# Nanobody mutations at an acidic site on a universal stress protein

Carboxylates are costly to bury unless a partner replaces the water around them, whereas exposed nonpolar side chains favor being covered. This site on a Bacteroidota universal stress protein posed both problems, mixing acidic and hydrophobic residues across a helix and its neighboring loops.

Target sequence: MNYKRILIAIDEESSAENVAKKGLQLGKQLKAEIAVVSVADTTALLSEGGVTPDEMADIIRKDTRESQKKILDNVFRDYEVAQFVEEGKPHESILKVASEWNADILVMGTMARRGLSQVLMGSVSEKVIKNSDIPVFIVTTEE

Starting nanobody: DVQLVESGGGLVQPGGSLRLSCAASESVLYLLRIAWYRQGPGEQRELVAVITSSGNTVYADSVKGRFTISRDNAKNMVYLLMSNLRPEDTAVYYCNRIGYTPWGQGTQVTVSS

A model of the two together, with the target as the first chain:
């Protein structure tokens, strides 16, 4: 079975461009369709027991969309990709898009922390791997 | 994890100014979204200001026009400049990544005569 549909999860971290580049490279080698998903996580603004103004939620959504657009313009300039900007918990939203778009592979990064000598599995990637029915290609995000 | 360390708190008179600092305990090249929060005695922690990866800022209504959030990525620092301070601004102030659960110790700001 050929892998034909690759979903790349892009967040707002500094490593997102590298994750996108590696996912594009894989997609080109496989001659696959590519989609990109970013998730506006507004749930953390509500979990503090305080009321988060709608203005703050809107700015998070806007920031998420703008960050994805930068990646699309810089990395996918000459490659057609499907675009998804979701709101909610990141791991749930990523898996939902993967299912609805019939992805064959997920591509995502790990959170790397400077000063630690090892790659740490972030909570989002850990939850995605635990619940994914498809292969997950993990891009390490720092040298 | 990475710890964000708050500093710069203190005792200040009403109408005064104070600048809080938020430093990463390790070199973190990019802090995409950083927020300042505060918690008064017996109160819930409330969001004060946000600075995003795109450089956008947003402020709680209670601090608009008085507080300024800024970042210096070269120094791996985020700042909160507080001006025209009022007694109701008295709180422990925290900086954190939006959505991140572990909290630092915070820095106490006390506004009184």
């Amino acid at each position: 079975m050929n892998y034909k549909r690759i979903l790349i999860a892009i967040d707002e971290e500094s490593s997102a461009e590298n994750v996108a580049k590696k996912g594009l490279q894989l997609g080109k080698q496989l001659k696959a369709e590519i989609a990109v998903v970013s998730v506006a996580d507004t749930t953390a603004l509500l979990s503090e027991g305080g009321v988060t103004p709608d203005e703050m939620a809107d700015i998070i959504r806007k920031d998420t969309r703008e960050s994805q657009k930068k990646i699309l313009d810089n990395v996918f300039r000459d490659y057609e990709v499907a675009q998804f900007v979701e709101e909610g918990k990141p791991h749930e939203s990523i898996l939902k898009v993967a299912s609805e778009w019939n992805a064959d592979i997920l591509v995502m990064g790990t959170m790397a922390r400077r000063g630690l000598s090892q790659v740490l599995m972030g909570s989002v990637s850990e939850k995605v791997i635990k619940n994914s029915d498809i292969p997950v290609f993990i891009v390490t995000t720092e040298e | 994890d990475v710890q964000l360390v708050e500093s710069g708190g203190g005792l200040v008179q009403p109408g005064g100014s104070l600048r809080l600092s938020c430093a990463a305990s390790e070199s973190v090249l990019y802090l995409l979204r950083i927020a300042w929060y505060r918690q008064g005695p017996g109160e819930q922690r409330e969001l004060v200001a946000v600075i995003t990866s795109s450089g956008n800022t947003v402020y709680a209504d209670s601090v608009k026009g008085r507080f300024t959030i800024s970042r210096d990525n070269a120094k791996n620092m985020v700042y909160l400049l507080m001006s025209n301070l009022r007694p109701e601004d008295t709180a422990v102030y925290y900086c954190n990544r939006i959505g991140y659960t572990p909290w630092g110790q915070g820095t106490q700001v006390t506004v009184s005569s």

All structures and outcomes here were computed, and no affinity was measured. Numbering runs sequentially along each chain, without an antibody scheme. Every mutation was made in the binder, on the baseline, meaning the best design up to that point.

In the starting model, binder R33, R45, K64 and R97 formed salt bridges with the target's acidic residues. CDR2 lay along the helix carrying target M56, I59 and D63.

## The acidic patch and its nonpolar flank

R33P/I98V lowered predicted affinity relative to the starting baseline. In CDR1, R33 had formed salt bridges with target E12 and D63, hydrogen-bonded to T64 and packed against I60. In CDR3, I98 had rested on target L45. The mutant could not be placed reliably. Proline offers neither charge nor a hydrogen-bond donor, a plausible cause, although the two mutations were not separated.

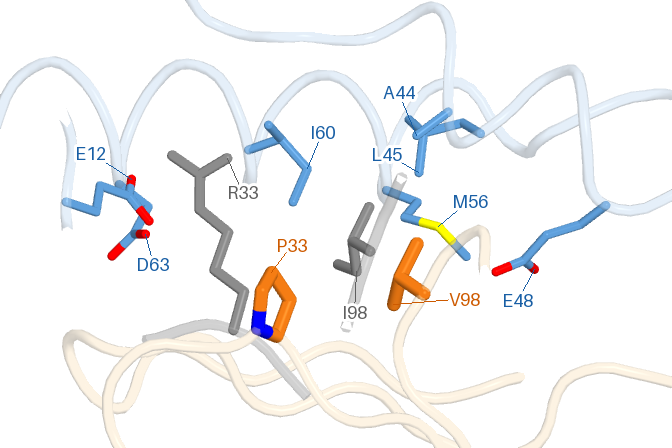
R33P/I98V near target E12, L45, I60 and D63, with old side chains in gray, new ones in orange and target residues in blue. The close-ups each come from a single predicted structure, whose polar contacts are dashed; the description keeps to bonds found in a majority of the models.

The L29I mutant was predicted to bind no differently and was not retained. Neither isomer at this CDR1 position made lasting contact with the target.

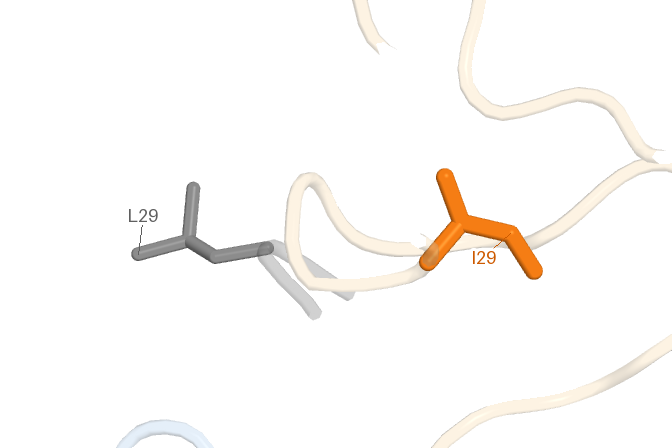
L29I, with the old binder laid onto the new pose and no target residue close enough to draw.

Modelled binding strength for V58L/I98V was higher than for the baseline. The longer leucine in CDR2 kept valine's packing on target E55, M56 and I59 and also reached V51, while V98 lay against target M56 instead of L45. Binder L31, Y37 and E46 gained contacts with target E13, E48 and G49, respectively, though binder K64 lost its salt bridge to target E55. Fuller coverage of the nonpolar patch may explain the gain. Both mutations were carried forward.

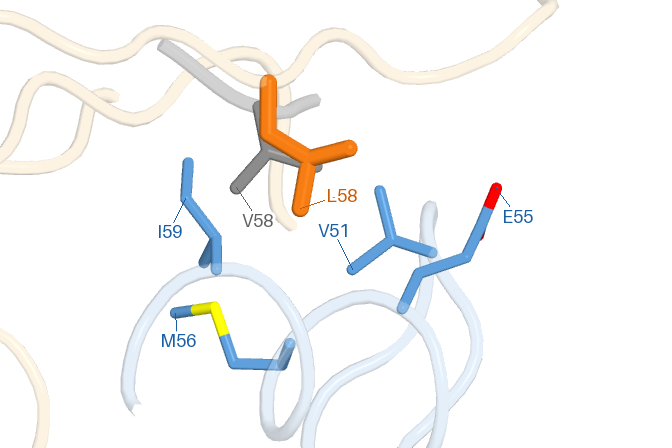
V58L beside target V51, E55, M56 and I59.

## CDR2 and the target helix

With R33P/N56D, predicted affinity worsened sharply, and no dependable pose emerged. Besides removing the arginine that paired with target E12 and D63, this mutant replaced a CDR2 asparagine that had packed on target I59 and K62 and hydrogen-bonded to E66. An aspartate there could repel that glutamate, adding to the cost of the proline.

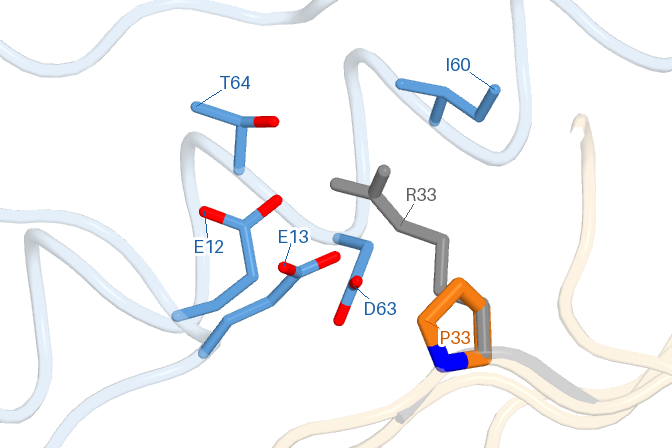
R33P laid onto the earlier design's pose, near target E12, I60, D63 and T64.

The T57S mutant was expected to bind less well. Threonine and serine alike only grazed target I59, so the local contacts did not explain the decline. Elsewhere, binder L31 lost its packing on target E13, and binder L47 its backbone hydrogen bond with target G49.

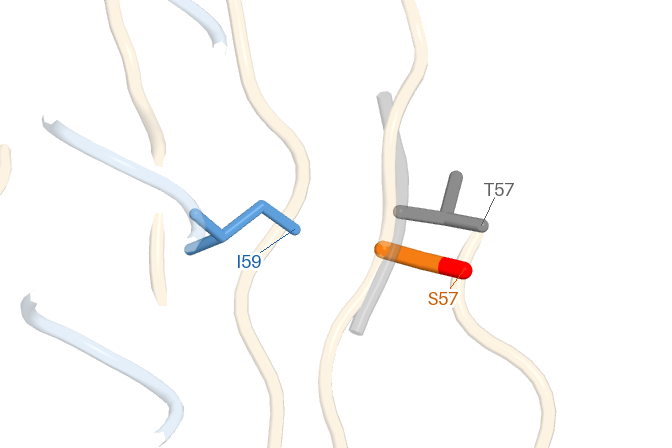
T57S beside target I59.

T52K/S53H was a large predicted regression from the baseline. Both original CDR2 hydroxyl residues had hydrogen-bonded to target D63, and T52 had also packed on target I59. The mutant had no trustworthy pose. Although lysine complements an acidic surface in charge, the larger side chains probably could not reproduce these short-range bonds.

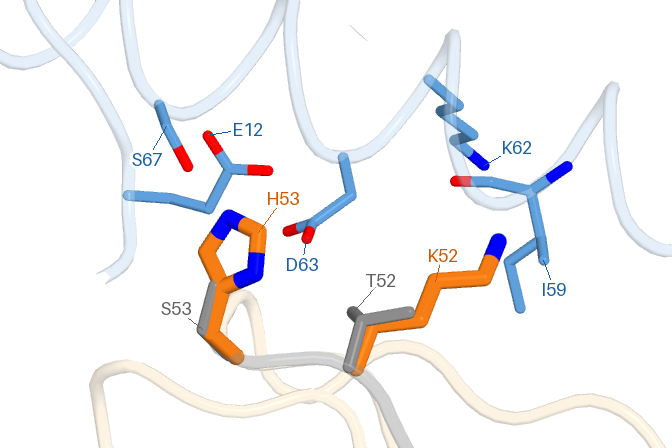
T52K/S53H laid onto the earlier design's pose, near target E12, I59, K62, D63 and S67.

For R33T/T57S, computed affinity fell steeply, again without a reliable placement. Threonine is short and neutral and could not replace the salt bridges from R33 to target E12 and D63. T57S, at the margin of target I59, had caused a smaller decline alone, which suggested that losing the arginine added to the damage.

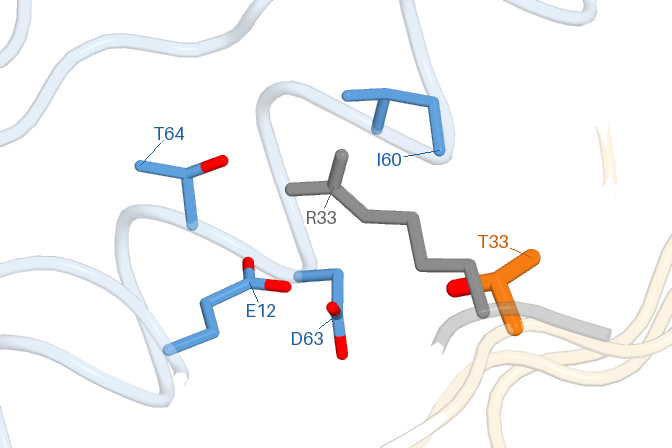
R33T near target E12, I60, D63 and T64.

The Y30R/L58F interface was predicted to be weaker. In CDR1, R30 merely brushed target M111 and E143, where tyrosine had made no stable contact. F58 kept target I59 but gave up V51, E55 and M56, and binder S53 and S54 lost hydrogen bonds to target D63. The rigid ring may have fitted the patch poorly and displaced CDR2, though its effect was not isolated.

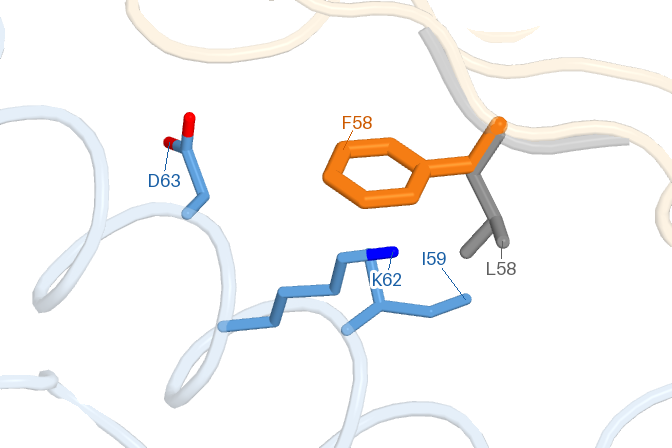
L58F near target I59, K62 and D63, with the old binder laid onto the new pose.

## The CDR1 and CDR3 margins and the adjoining helix face

Binding of L31Y/V98A appeared weaker than the baseline's in the prediction. L31 in CDR1 had packed on target E13 and S14, whereas tyrosine lay against target E17 and I71 and hydrogen-bonded to E17. A98 scarcely reached target M56, which valine had covered. Binder Y37, L47 and S54 also lost contacts with target E48, G49 and D63, respectively, suggesting that the new contacts came with a less favorable seating.

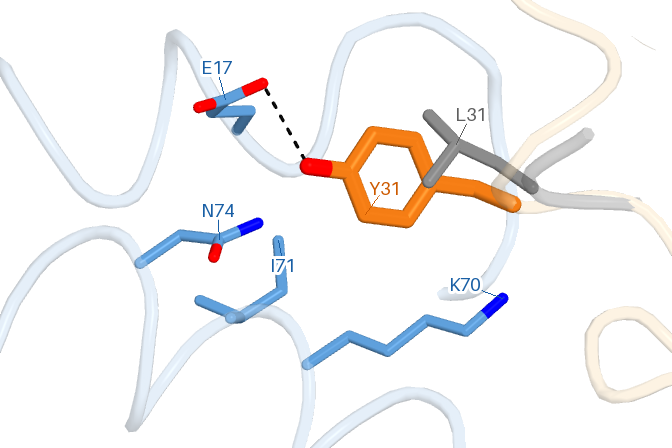
L31Y near target E17, K70 and I71, with the old binder laid onto the new pose.

L31G improved predicted affinity and joined the baseline. Glycine gave up leucine's packing on target E13 and S14 and only skimmed E12 and E13, so added contact was not the explanation. Removing a hydrophobic side chain from this polar, acidic loop, or freeing the CDR1 backbone, may have helped.

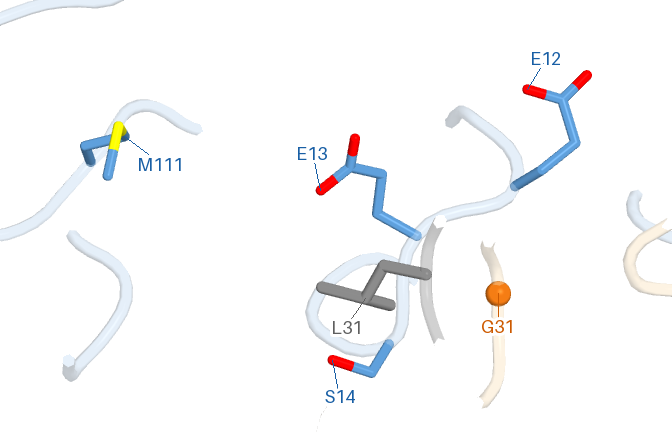
L31G beside target E12, E13, S14 and M111.

The S54W/L58M mutant was predicted to bind far worse and could not be positioned with confidence. S54 had hydrogen-bonded to target D63 through both backbone and side chain, and L58 had covered target V51, E55, M56 and I59. Tryptophan may have crowded the helix, while flexible methionine may have packed less snugly than leucine.

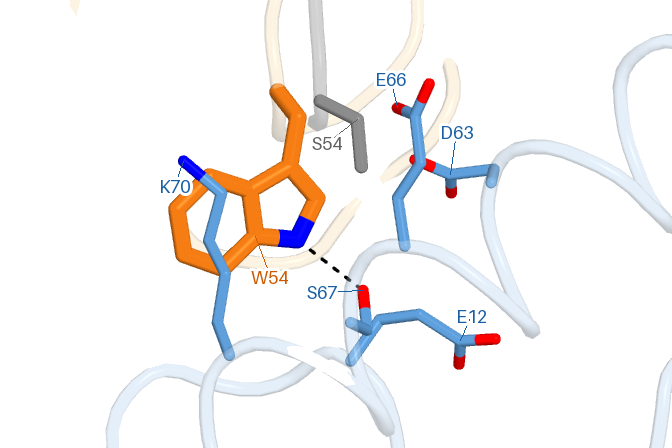
S54W near target D63, E66, S67 and K70.

R97K/Y100W brought no appreciable predicted change and was not kept. By this stage R97 made only glancing contact with target E13, and lysine made no persistent contact. Neither aromatic residue at binder position 100 engaged the target steadily, so these CDR3 positions seemed peripheral.

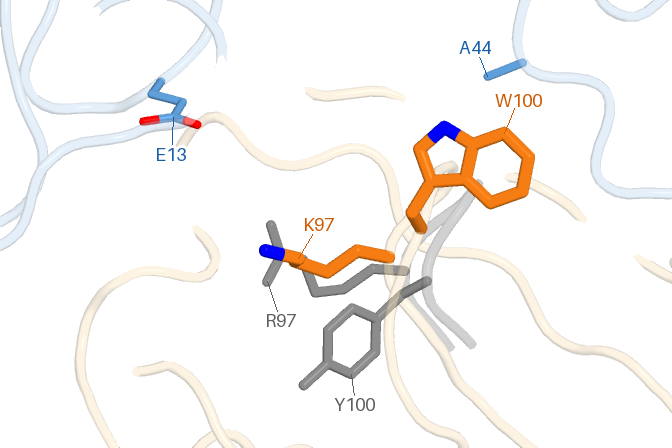
R97K/Y100W near target E13 and A44.

## The polar network around target D63

Predicted affinity for S54N/N56L rose above the baseline. N54 preserved serine's hydrogen bonds to target D63, added bonds to the D63 backbone, S67 and K70, and packed on D63 and E66. An amide, able both to donate and to accept, suits such mixed partners. L56 surrendered asparagine's hydrogen bonds to target K62 and E66 but packed along I59, K62, D63 and E66.

Binder R33 and T52 gained hydrogen bonds to target T64 and D63, respectively, and binder Y30 came to rest on target E13, while binder S53 lost a bond to target S67. The pair was carried forward, with neither mutation tested alone.

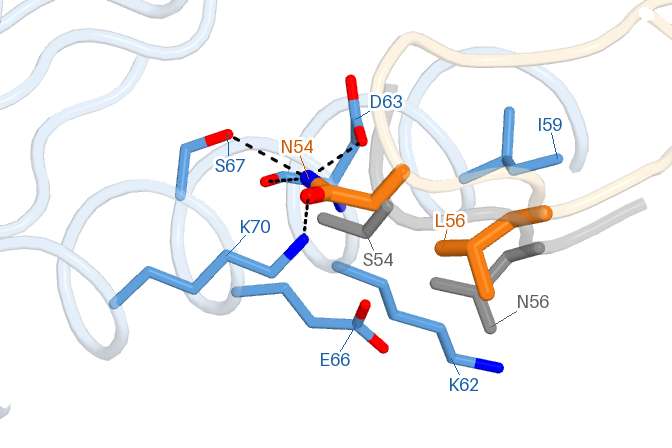
S54N/N56L beside target I59, K62, D63, E66, S67 and K70.

With R33E/T57D, computed affinity declined. Glutamate placed a negative charge close to target E12 and D63, where arginine had formed salt bridges, and D57 lost threonine's faint contact with target I59. Binder S53 gained a hydrogen bond to target E12 but lost its backbone bond to D63. Repulsion probably contributed, yet charge alone could not explain why the decline was milder than for R33T/T57S.

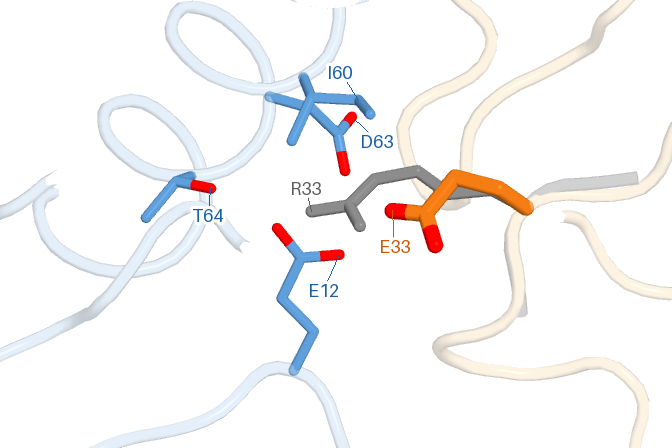
R33E near target E12, I60, D63 and T64.

The E26Y/N54Y mutant was modelled as a weaker binder. Y54 retained the backbone bond to target D63 and packing on E66, but lost the side-chain bonds to D63, S67 and K70. In CDR1, Y26 just reached target R114, where glutamate had made no regular contact. Binder D1 gained a salt bridge to target R113, while binder Y30 left target E13. The thinner network at position 54 was the likelier cause.

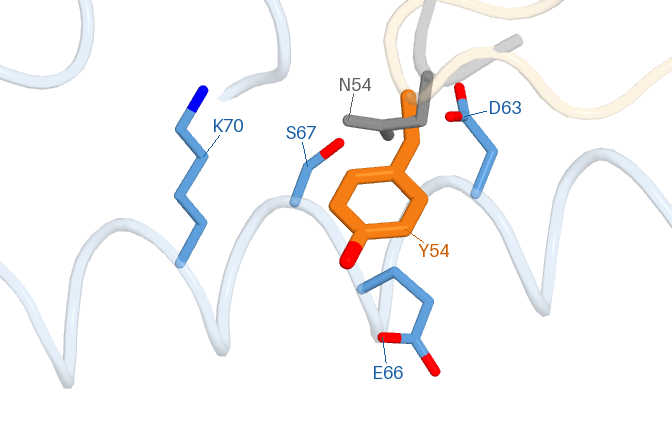
N54Y beside target D63, E66, S67 and K70.

Predicted binding strength for R33L/V50Y was far below the baseline. Leucine kept arginine's packing on target I60 but none of its polar bonds to E12, D63 and T64. Y50 in CDR2 extended valine's contact with target M56 to I59, while binder Y30, S53 and A60 lost contacts with target E13, D63 and G50, respectively. Nonpolar packing apparently could not make up for the lost polar bonds, although the tyrosine may itself have disturbed the fit.

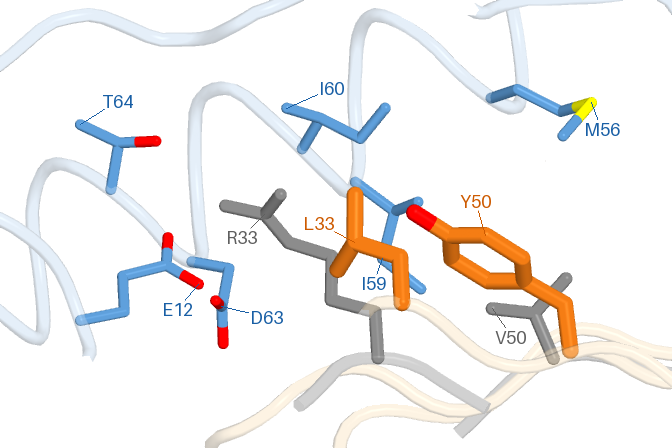
R33L/V50Y near target E12, M56, I59, I60, D63 and T64.

Y30E/N54T left predicted affinity about the same and was not adopted. T54 kept hydrogen bonds to target D63 and exchanged those to S67 and K70 for one to E66, suggesting that another compact polar residue could serve. E30 kept tyrosine's packing on target S14 but not E13, which was instead contacted by binder L32 and salt-bridged by binder R97.

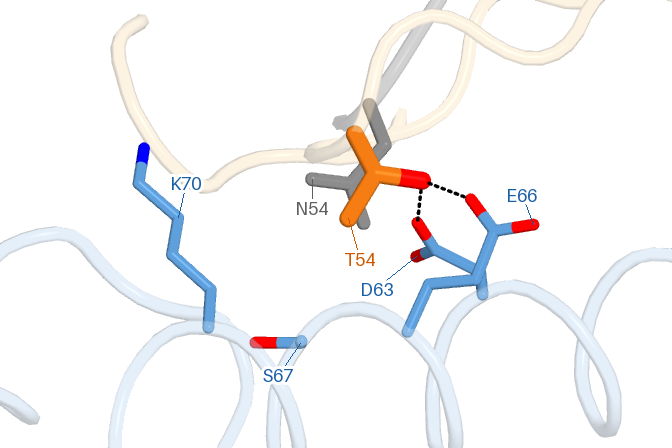
N54T beside target D63, E66, S67 and K70.

## The assembled interface

The best design carried L31G/S54N/N56L/V58L/I98V. It was predicted to bind far better than the starting nanobody, with moderate confidence in the modelled interface.

Final nanobody: DVQLVESGGGLVQPGGSLRLSCAASESVLYGLRIAWYRQGPGEQRELVAVITSNGLTLYADSVKGRFTISRDNAKNMVYLLMSNLRPEDTAVYYCNRVGYTPWGQGTQVTVSS

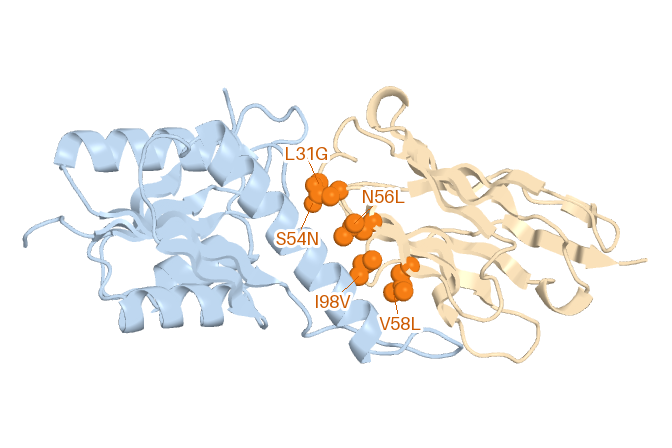
The final complex, with the target in pale blue, the binder in pale orange and side chains that differ from the start as orange spheres.

The predictions favored an interface centered on target D63. Binder R33 supplied a long cationic side chain that bridged target E12 and D63, and every mutant lacking it fared worse, though each also carried another mutation. Compact polar residues at binder positions 52, 53 and 54 completed the network, with asparagine or threonine suiting position 54.

Beside this center, the models favored moderately sized aliphatic residues. Binder V50, L58 and V98 covered target M56, with L58 also reaching V51 and I59, and binder L56 lay along the helix. Glycine was preferred to leucine at binder position 31 and threonine to serine at 57, while positions 29, 97 and 100 tolerated the conservative changes tried.

The predictions argued against neutral or acidic replacements for binder R33. With the caveat that these too were tested in pairs, they also disfavored bulky side chains at binder positions 52 to 54, aromatic rings at 31, 50 or 58, and trimming position 98 to alanine.